# Reading a nanobody interface with a universal stress protein

How can a binder cover hydrophobic patches when charged side chains lie all around them? Burying nonpolar surface is favorable, but taking water from a charge is costly unless a partner replaces it. This is the problem posed by a site spanning strands and helices on a universal stress protein from Actinomycetes.

Every structure and outcome here is a computer prediction, with nothing measured in a laboratory.

Target sequence: MSNIIITGVDNSETAYQAAMKAGHLAVALGCELHVLSAFSIRTSETVRSLHNQGDVEHRSREFERLVDRYARAADLTASAVAGGLRDKFPGLKVISKAIEGNPGSALVREAKVLSAELIVVGNKRLQGAGRILGSVARTVATEADCDLYIVHTHPR

Starting nanobody: QVQLQESGGGLVQAGGSLRLSCTTSGFTISSYDMSWFRQAPGEEREFVGEIYSDNGFTRYADSVKGRFTISRDNAKNTFYLQMNSLKTEDTAVYYCARGRYSTANYSPSFYDPWGQGTQVTVSS

Backbone model:
């Protein structure tokens, strides 16, 4: 029996609003909430830096340091949002994790692993007919096997 | 000084059971994600399962789901791997490891420190 809701977060107000909605949904559905923050170090600058450095052992250590720094930042981001959720919803079971990869794909991957019932994401304000979903919501909508809840957020 | 020490390995026939222990010192185990990995000869370390610091949520590799169970005893600073219905494919050196951060990426690079390992051999 999988009673898990997943939400993806970064430092944006959109992600925070989505996470608070995910908290309400988790309480209402009797689910625990997994707050996930994605990190990636696959940039051309990062690859170039590692390529230009000395031997293989040095490049491996520099890569590990970069991965560690990004993973720590993502972990802190998820943990901060989870703390706010625990404060607002005292009985809610909240788990925070950093995940590696493109945010949309990483959420889909983790949802499959956890057999999550629902992925909650925020979306920037929609305007007019023909509005375009953000990249995370589009990826989840096209790739996920579970239900998707898109939170329509508002400017601060 | 942070230390991890595995025990409880040995030789067992297929279908049998073993319980591994990871005794820790120098930190509070409930404050960290704690994981079991295994390594067969000539292979890379493979994730087996993890118990989360937050609420004790457990997660397992597909190859061991339903057969292996992770638990912990915070008072003894020890966490366990109960292995049932063992198969010859479970033969490996088993390691316990502490997560450096709360990640859902189970690459060995996210764990430090590691125990020295305990051998589990499953005979047919």
């Amino acid at each position: 029996m999988s009673n898990i809701i997943i939400t993806g977060v970064d430092n944006s107000e959109t992600a925070y609003q989505a996470a608070m909605k995910a908290g309400h949904l988790a309480v209402a559905l009797g689910c625990e909430l997994h707050v996930l923050s994605a990190f990636s170090i696959r940039t051309s600058e990062t690859v170039r830096s590692l390529h230009n450095q000395g031997d293989v052992e040095h490049r491996s250590r520099e890569f590990e340091r970069l991965v560690d720094r990004y993973a720590r930042a993502a972990d802190l981001t998820a943990s901060a949002v989870a703390g706010g959720l625990r404060d607002k919803f005292p009985g809610l079971k909240v788990i925070s994790k950093a995940i590696e990869g493109n945010p949309g794909s990483a959420l889909v991957r983790e949802a499959k692993v956890l057999s999550a019932e629902l992925i909650v994401v925020g979306n920037k304000r929609l305007q007019g007919a023909g509005r375009i979903l953000g990249s995370v919501a589009r990826t989840v909508a096209t790739e996920a096997d579970c239900d998707l809840y898109i939170v329509h957020t508002h400017p601060r | 000084q942070v230390q991890l020490q595995e025990s409880g390995g040995g030789l067992v026939q297929a279908g049998g059971s073993l319980r591994l222990s990871c005794t820790t010192s120098g930190f509070t185990i409930s404050s960290y994600d704690m994981s079991w990995f295994r390594q067969a000869p000539g292979e890379e370390r493979e994730f087996v399962g993890e118990i989360y610091s937050d609420n004790g949520f457990t997660r397992y590799a597909d190859s061991v789901k339903g057969r292996f169970t992770i638990s912990r005893d915070n008072a003894k600073n020890t966490f366990y791997l109960q292995m049932n219905s063992l198969k010859t494919e479970d033969t490996a050196v088993y390691y316990c490891a502490r997560g450096r951060y709360s990640t859902a990426n189970y690459s060995p690079s996210f764990y430090d420190p590691w125990g020295q390992g305990t051998q589990v051999t499953v005979s047919s």

Residues are numbered sequentially along each chain, without an antibody numbering scheme. All substitutions are in the binder's CDR2 or CDR3 loops. Each variant is compared with the current lead, initially the starting nanobody.

## Round 1: F57L

Q: Phe57 in CDR2 rests against the target's Ile4, Glu32, His34, Ile95 and Leu114. Could F57L cost the binder some of its grip?

A: Yes, the predicted grip loosens, and Phe57 stays. The variant cannot be placed reliably, but leucine may be too small to span the patch that the ring covers.

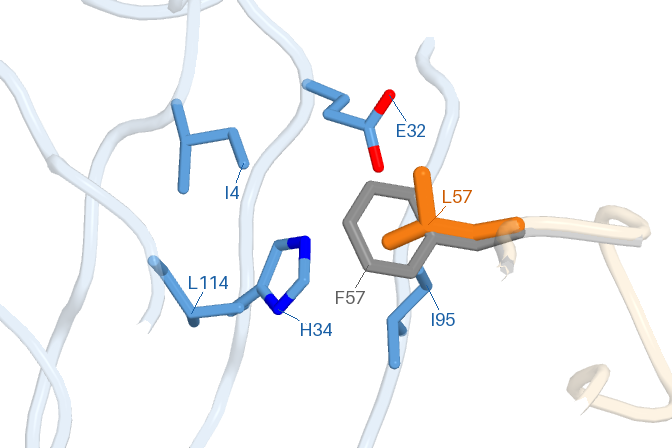
F57L laid onto the earlier pose, with the old side chain gray, the new one orange, and target Ile4, Glu32, His34, Ile95 and Leu114 blue. These views use one predicted model apiece and draw its polar contacts as dashes; a bond that most other predictions lack is treated as absent in the text.

## Round 2: A104G

Q: Ala104 in CDR3 shares a backbone hydrogen bond with the target's Ala98. After A104G, does the binder attach better?

A: No, it is predicted to attach far less well, with no dependable pose. Glycine has the same backbone bonding groups, so the cost may come from added loop flexibility or the missing methyl group. Ala104 is kept.

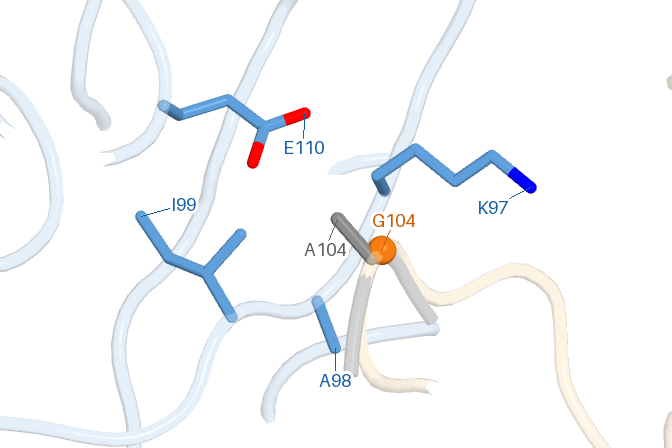
A104G laid onto the earlier pose, beside target Lys97, Ala98, Ile99 and Glu110.

## Round 3: D54Y and N55F

Q: In CDR2, Asp54 forms a salt bridge with the target's Arg86 and a hydrogen bond to its Ser96 backbone. Both Asp54 and neighboring Asn55 touch target Ile95. Is there any binding benefit from D54Y with N55F?

A: None. The pair is a predicted liability and is dropped. Its pose is uncertain. Losing the salt bridge or crowding in two rings could be responsible, and the substitutions cannot be judged separately.

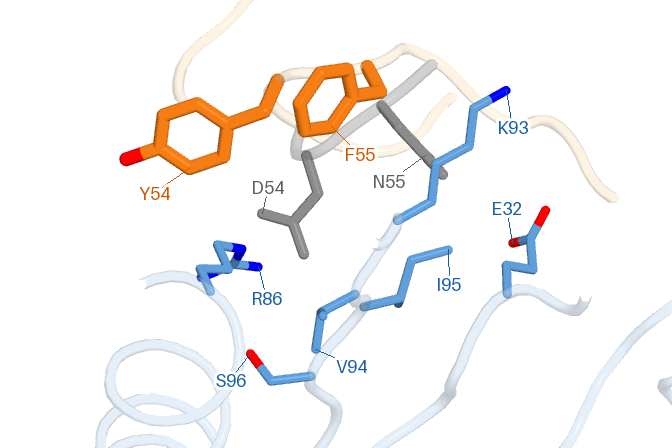
D54Y and N55F laid onto the earlier pose, near target Arg86, Ile95 and Ser96.

## Round 4: Y101K

Q: Tyr101 in CDR3 lies along a target helix, touching Asp68, Arg72 and Asp75 and hydrogen bonding to Asp68. Does Y101K give better affinity than the current lead has?

A: No, predicted affinity is far poorer, so Tyr101 remains. No trustworthy pose emerges. Any attraction between lysine and the aspartates apparently cannot replace the ring's broad contact.

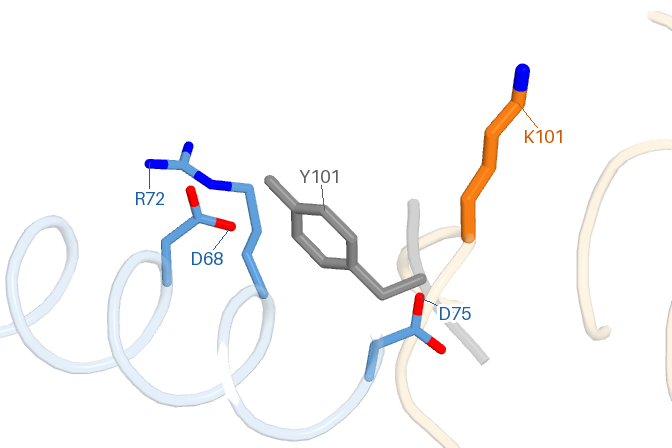
Y101K with target Asp68, Arg72 and Asp75.

## Round 5: T103S

Q: Thr103 in CDR3 only grazes the target's Lys97 and Ala98. Could T103S cost some grip?

A: Yes, the modelled grip loosens, and the current lead stands. The variant's placement is uncertain, and such light contacts explain little. Threonine's branched side chain may help shape the loop.

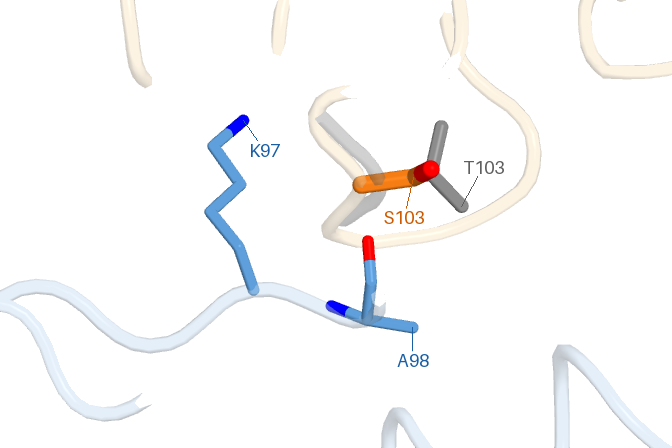
T103S laid onto the earlier pose, next to target Lys97 and Ala98.

## Round 6: Y101E

Q: The binder's Tyr101 covers the target's Asp68, Arg72 and Asp75. Does the binder attach better after Y101E?

A: No, it is expected to attach far less well, and tyrosine stays. There is no reliable pose to inspect. Glutamate may repel the aspartates, but since lysine also fares badly, losing tyrosine's packing and hydrogen bond is the simpler explanation.

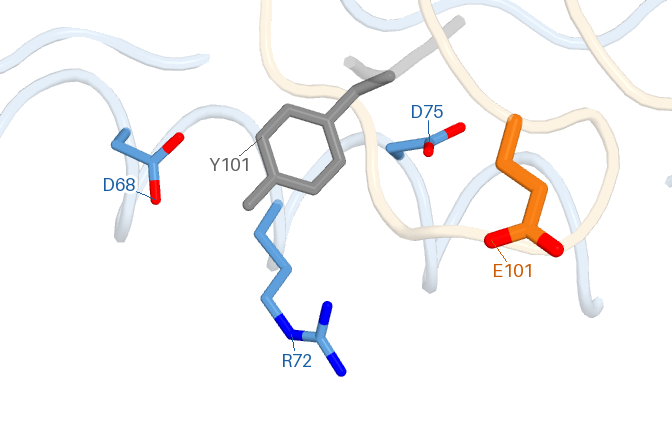
Y101E laid onto the earlier pose, against target Asp68, Arg72 and Asp75.

## Round 7: S102D

Q: Ser102 in CDR3 uses its backbone to hydrogen bond with the target's Asp75 and the backbone of its Ala98. Any binding benefit from S102D?

A: None. It is a large predicted liability and is set aside. The new contacts cannot be assigned, though a negative charge near target Asp75 would plausibly be repelled.

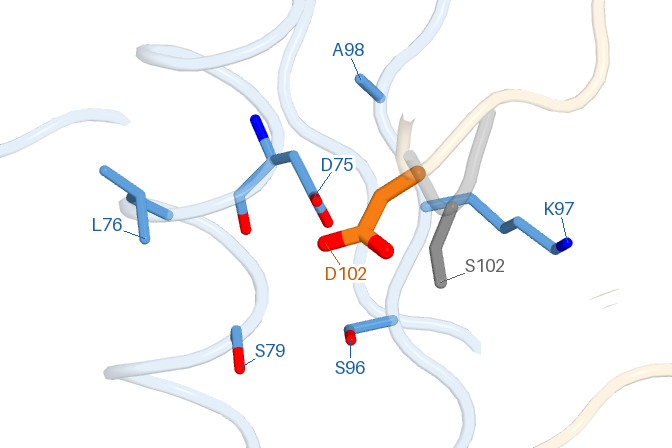
S102D laid onto the earlier pose, near target Asp75, Ser96, Lys97 and Ala98.

## Round 8: D54N

Q: The binder's Asp54 pairs with target Arg86 and also contacts Ile95 and Ser96. Does D54N offer better affinity than the current lead?

A: No, computed affinity is poorer, and Asp54 is retained. The pose is unresolved, but asparagine keeps roughly the same shape without the charge, which suggests that the salt bridge matters.

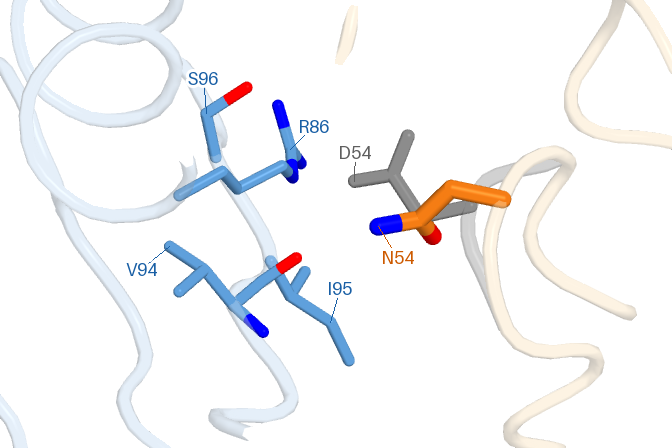
D54N laid onto the earlier pose, beside target Arg86, Val94, Ile95 and Ser96.

## Round 9: N105H

Q: Asn105 in CDR3 hydrogen bonds to the target's Glu100. Could N105H weaken the binder's grip?

A: No, the predicted grip tightens, and this variant becomes the current lead. His105 lies against target Phe39 and Glu100, while the binder's Asn55 gains a hydrogen bond to target Glu32. The ring's wider contact probably outweighs the bond given up.

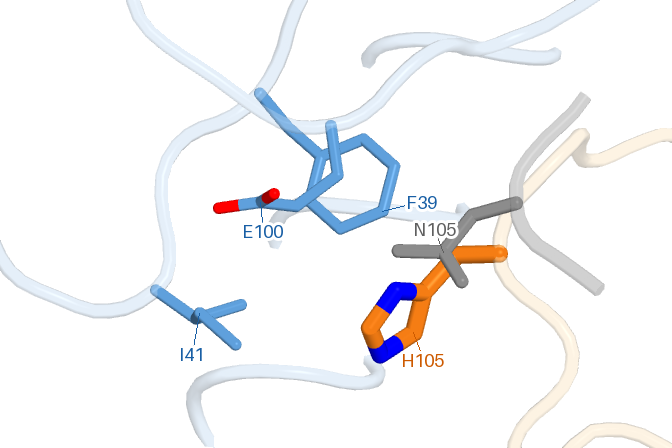
N105H with target Phe39, Ile41 and Glu100.

## Round 10: S102K

Q: In the current lead, Ser102 touches target Lys97, and its backbone bonds to target Asp75 and Ala98. After S102K, does the binder attach better?

A: Yes, it is predicted to attach far better, and S102K is carried forward. Lys102 keeps the Lys97 and Ala98 contacts, though the Asp75 bond is absent from this model. Given aspartate's opposite effect, a positive charge may suit the neighborhood of Asp75, but no salt bridge appears to confirm this.

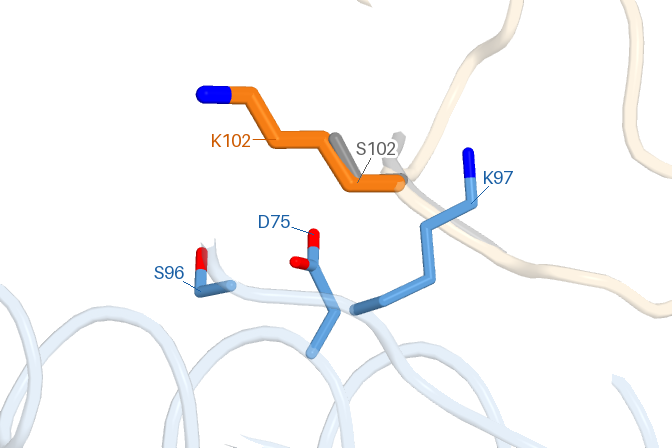
S102K with target Asp75, Ser96 and Lys97.

## Round 11: T103I and S109R

Q: In CDR3, Thr103 now hydrogen bonds to the backbone of target Ala98, while Ser109 has no lasting target contact. Is there any binding benefit from T103I with S109R?

A: Yes, a predicted benefit, and both join the current lead. Ile103 nestles against target Phe39 and Ala98, its backbone bonding to Lys97, and Arg109 reaches target Val67. Added nonpolar contact is a likely reason, though neither substitution can be credited alone.

Elsewhere, the binder's Asn55 shifts from target Glu32 and Ile95 to Lys93 and the Val94 backbone. Its Phe57 picks up target Ile4, and its His105 leaves target Phe39.

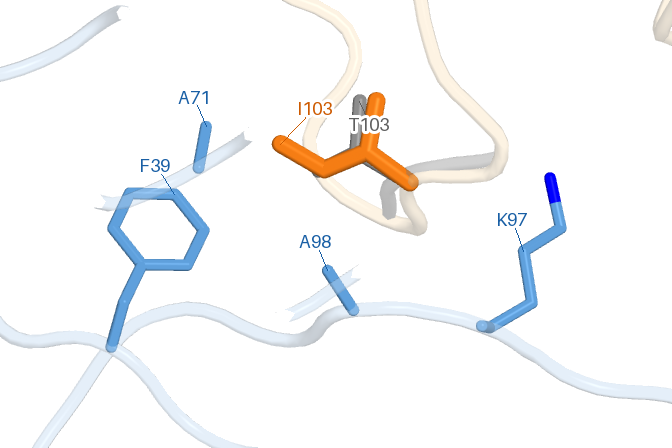
T103I with target Phe39, Ala71, Lys97 and Ala98.

## Round 12: H105A

Q: The binder's His105 leans on target Glu100. Does H105A improve on the current lead's affinity?

A: No, predicted affinity is far poorer, so His105 stays. Ala105 makes no consistent contact. Salt bridges from the binder's Glu50 and Arg59 to target Lys97 and Glu110, respectively, disappear, as does Asn55's bond to target Val94. A larger side chain here may steady the wider interface.

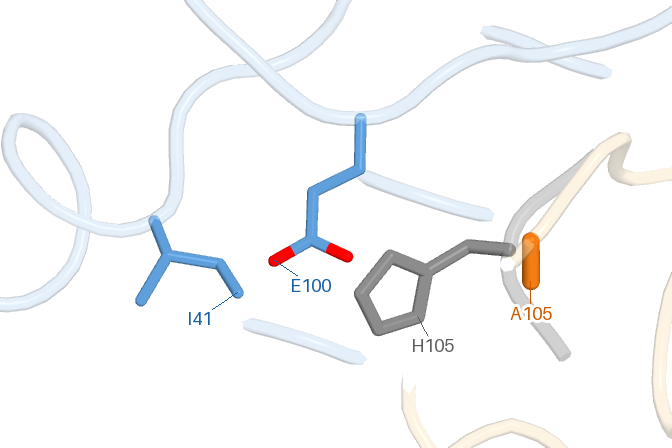
H105A with target Ile41 and Glu100.

## Round 13: F57L

Q: The binder's Phe57 now covers target Ile4, His34, Ile95 and Leu114. Could F57L cost grip in this setting?

A: Yes, the computed grip loosens, and phenylalanine is kept. Leu57 only brushes His34 and Leu114, supporting the idea that this patch needs the ring's breadth. The binder's Asn55 moves from target Val94 back to Glu32 and Ile95, and its Lys102 and Ile103 lose hydrogen bonds to target Ser96 and Lys97.

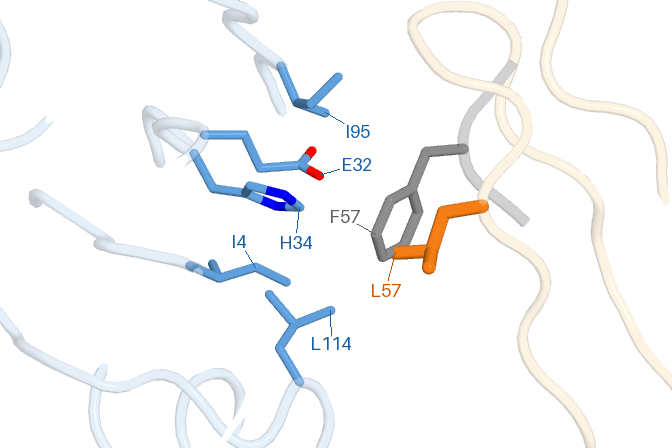
F57L with target Ile4, Glu32, His34, Ile95 and Leu114.

## Round 14: I103Y

Q: The binder's Ile103 touches target Phe39 and Ala98, with a backbone bond to Lys97. Does the binder attach better after I103Y?

A: No, it is modelled as attaching far less well, and Ile103 remains. Tyr103 adds contact with target Ala71 and Glu100, but the Lys97 bond goes, along with Lys102's bond to target Ser96. The bulky ring may push the loop out of alignment with the strand.

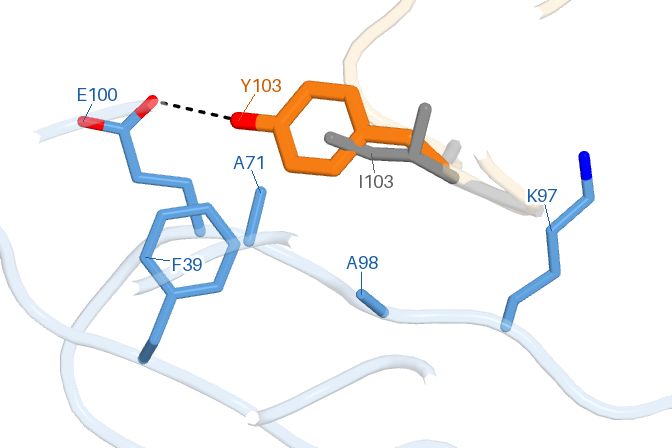
I103Y with target Phe39, Ala71, Lys97, Ala98 and Glu100.

## Round 15: I103L and H105L

Q: The binder's Ile103 sits against target Phe39 and Ala98, and its His105 against target Glu100. Any binding benefit from I103L with H105L?

A: Neither benefit nor harm is predicted, so the current lead stands. Leu103 touches target Ala71 and Ala98 and keeps the backbone bond to Lys97, while Leu105 covers target Phe39 and Glu100. Lys102 loses its bond to target Ser96. Medium-sized side chains may suffice at both positions, although the two substitutions could be offsetting each other.

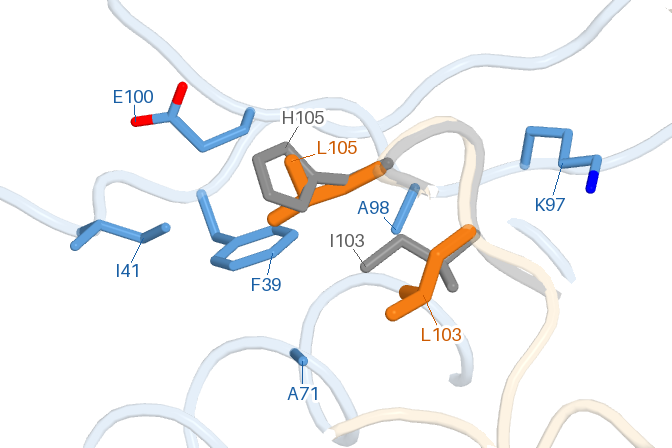
I103L and H105L with target Phe39, Ala71, Ala98 and Glu100.

## Round 16: A104Q

Q: The binder's Ala104 pairs backbone to backbone with target Ala98. Does A104Q give better affinity than the current lead has?

A: No, expected affinity is far poorer, and alanine stays. Gln104 keeps the backbone pairing and presses against target Glu110, hydrogen bonding to it, but the binder's Arg59 loses its salt bridge to that residue. Its Asn55 also slips from target Lys93 and Val94 to Ile95. Glutamine seems to displace a more valuable partner.

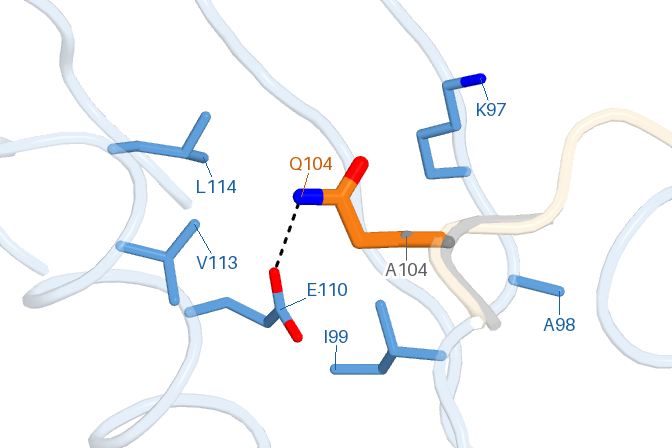
A104Q with target Ala98, Ile99, Glu110, Val113 and Leu114.

## The design with S102K, T103I, N105H and S109R

The best design overall comes from round 11. It is predicted to bind far better than the start, with a confidently modelled interface.

Final sequence: QVQLQESGGGLVQAGGSLRLSCTTSGFTISSYDMSWFRQAPGEEREFVGEIYSDNGFTRYADSVKGRFTISRDNAKNTFYLQMNSLKTEDTAVYYCARGRYKIAHYSPRFYDPWGQGTQVTVSS

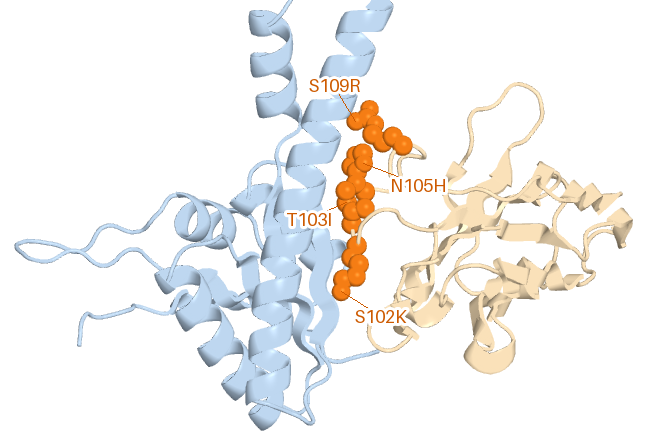
The whole final complex, with the target pale blue, the binder pale orange and the side chains that differ from the start as orange spheres.

## What this target wants from a binder

In CDR3, the predictions favor a backbone paired with the target strand at Ala98. On the binder, they favor tyrosine at 101 against the helix, lysine at 102, and alanine at 104, where both glycine and glutamine are costly. Position 103 suits a medium-sized aliphatic residue near target Phe39, with isoleucine's gain seen only alongside Arg109. Position 105 needs enough bulk to reach target Glu100, supplied by histidine, or by leucine when paired with Leu103.

In CDR2, they favor a negative charge at 54 facing target Arg86 and an aromatic ring at 57. The final model also has salt bridges from binder Asp33 and Glu50 to target Lys97, Arg59 to target Glu110, and Arg100 to target Asp68, though these binder positions are never varied.

The predictions disfavor replacing Tyr101 with a charged residue, placing an acid at 102, putting serine or tyrosine at 103, and shrinking 57 or cutting 105 back to alanine. They also warn against adding contacts at the expense of existing backbone bonds and salt bridges.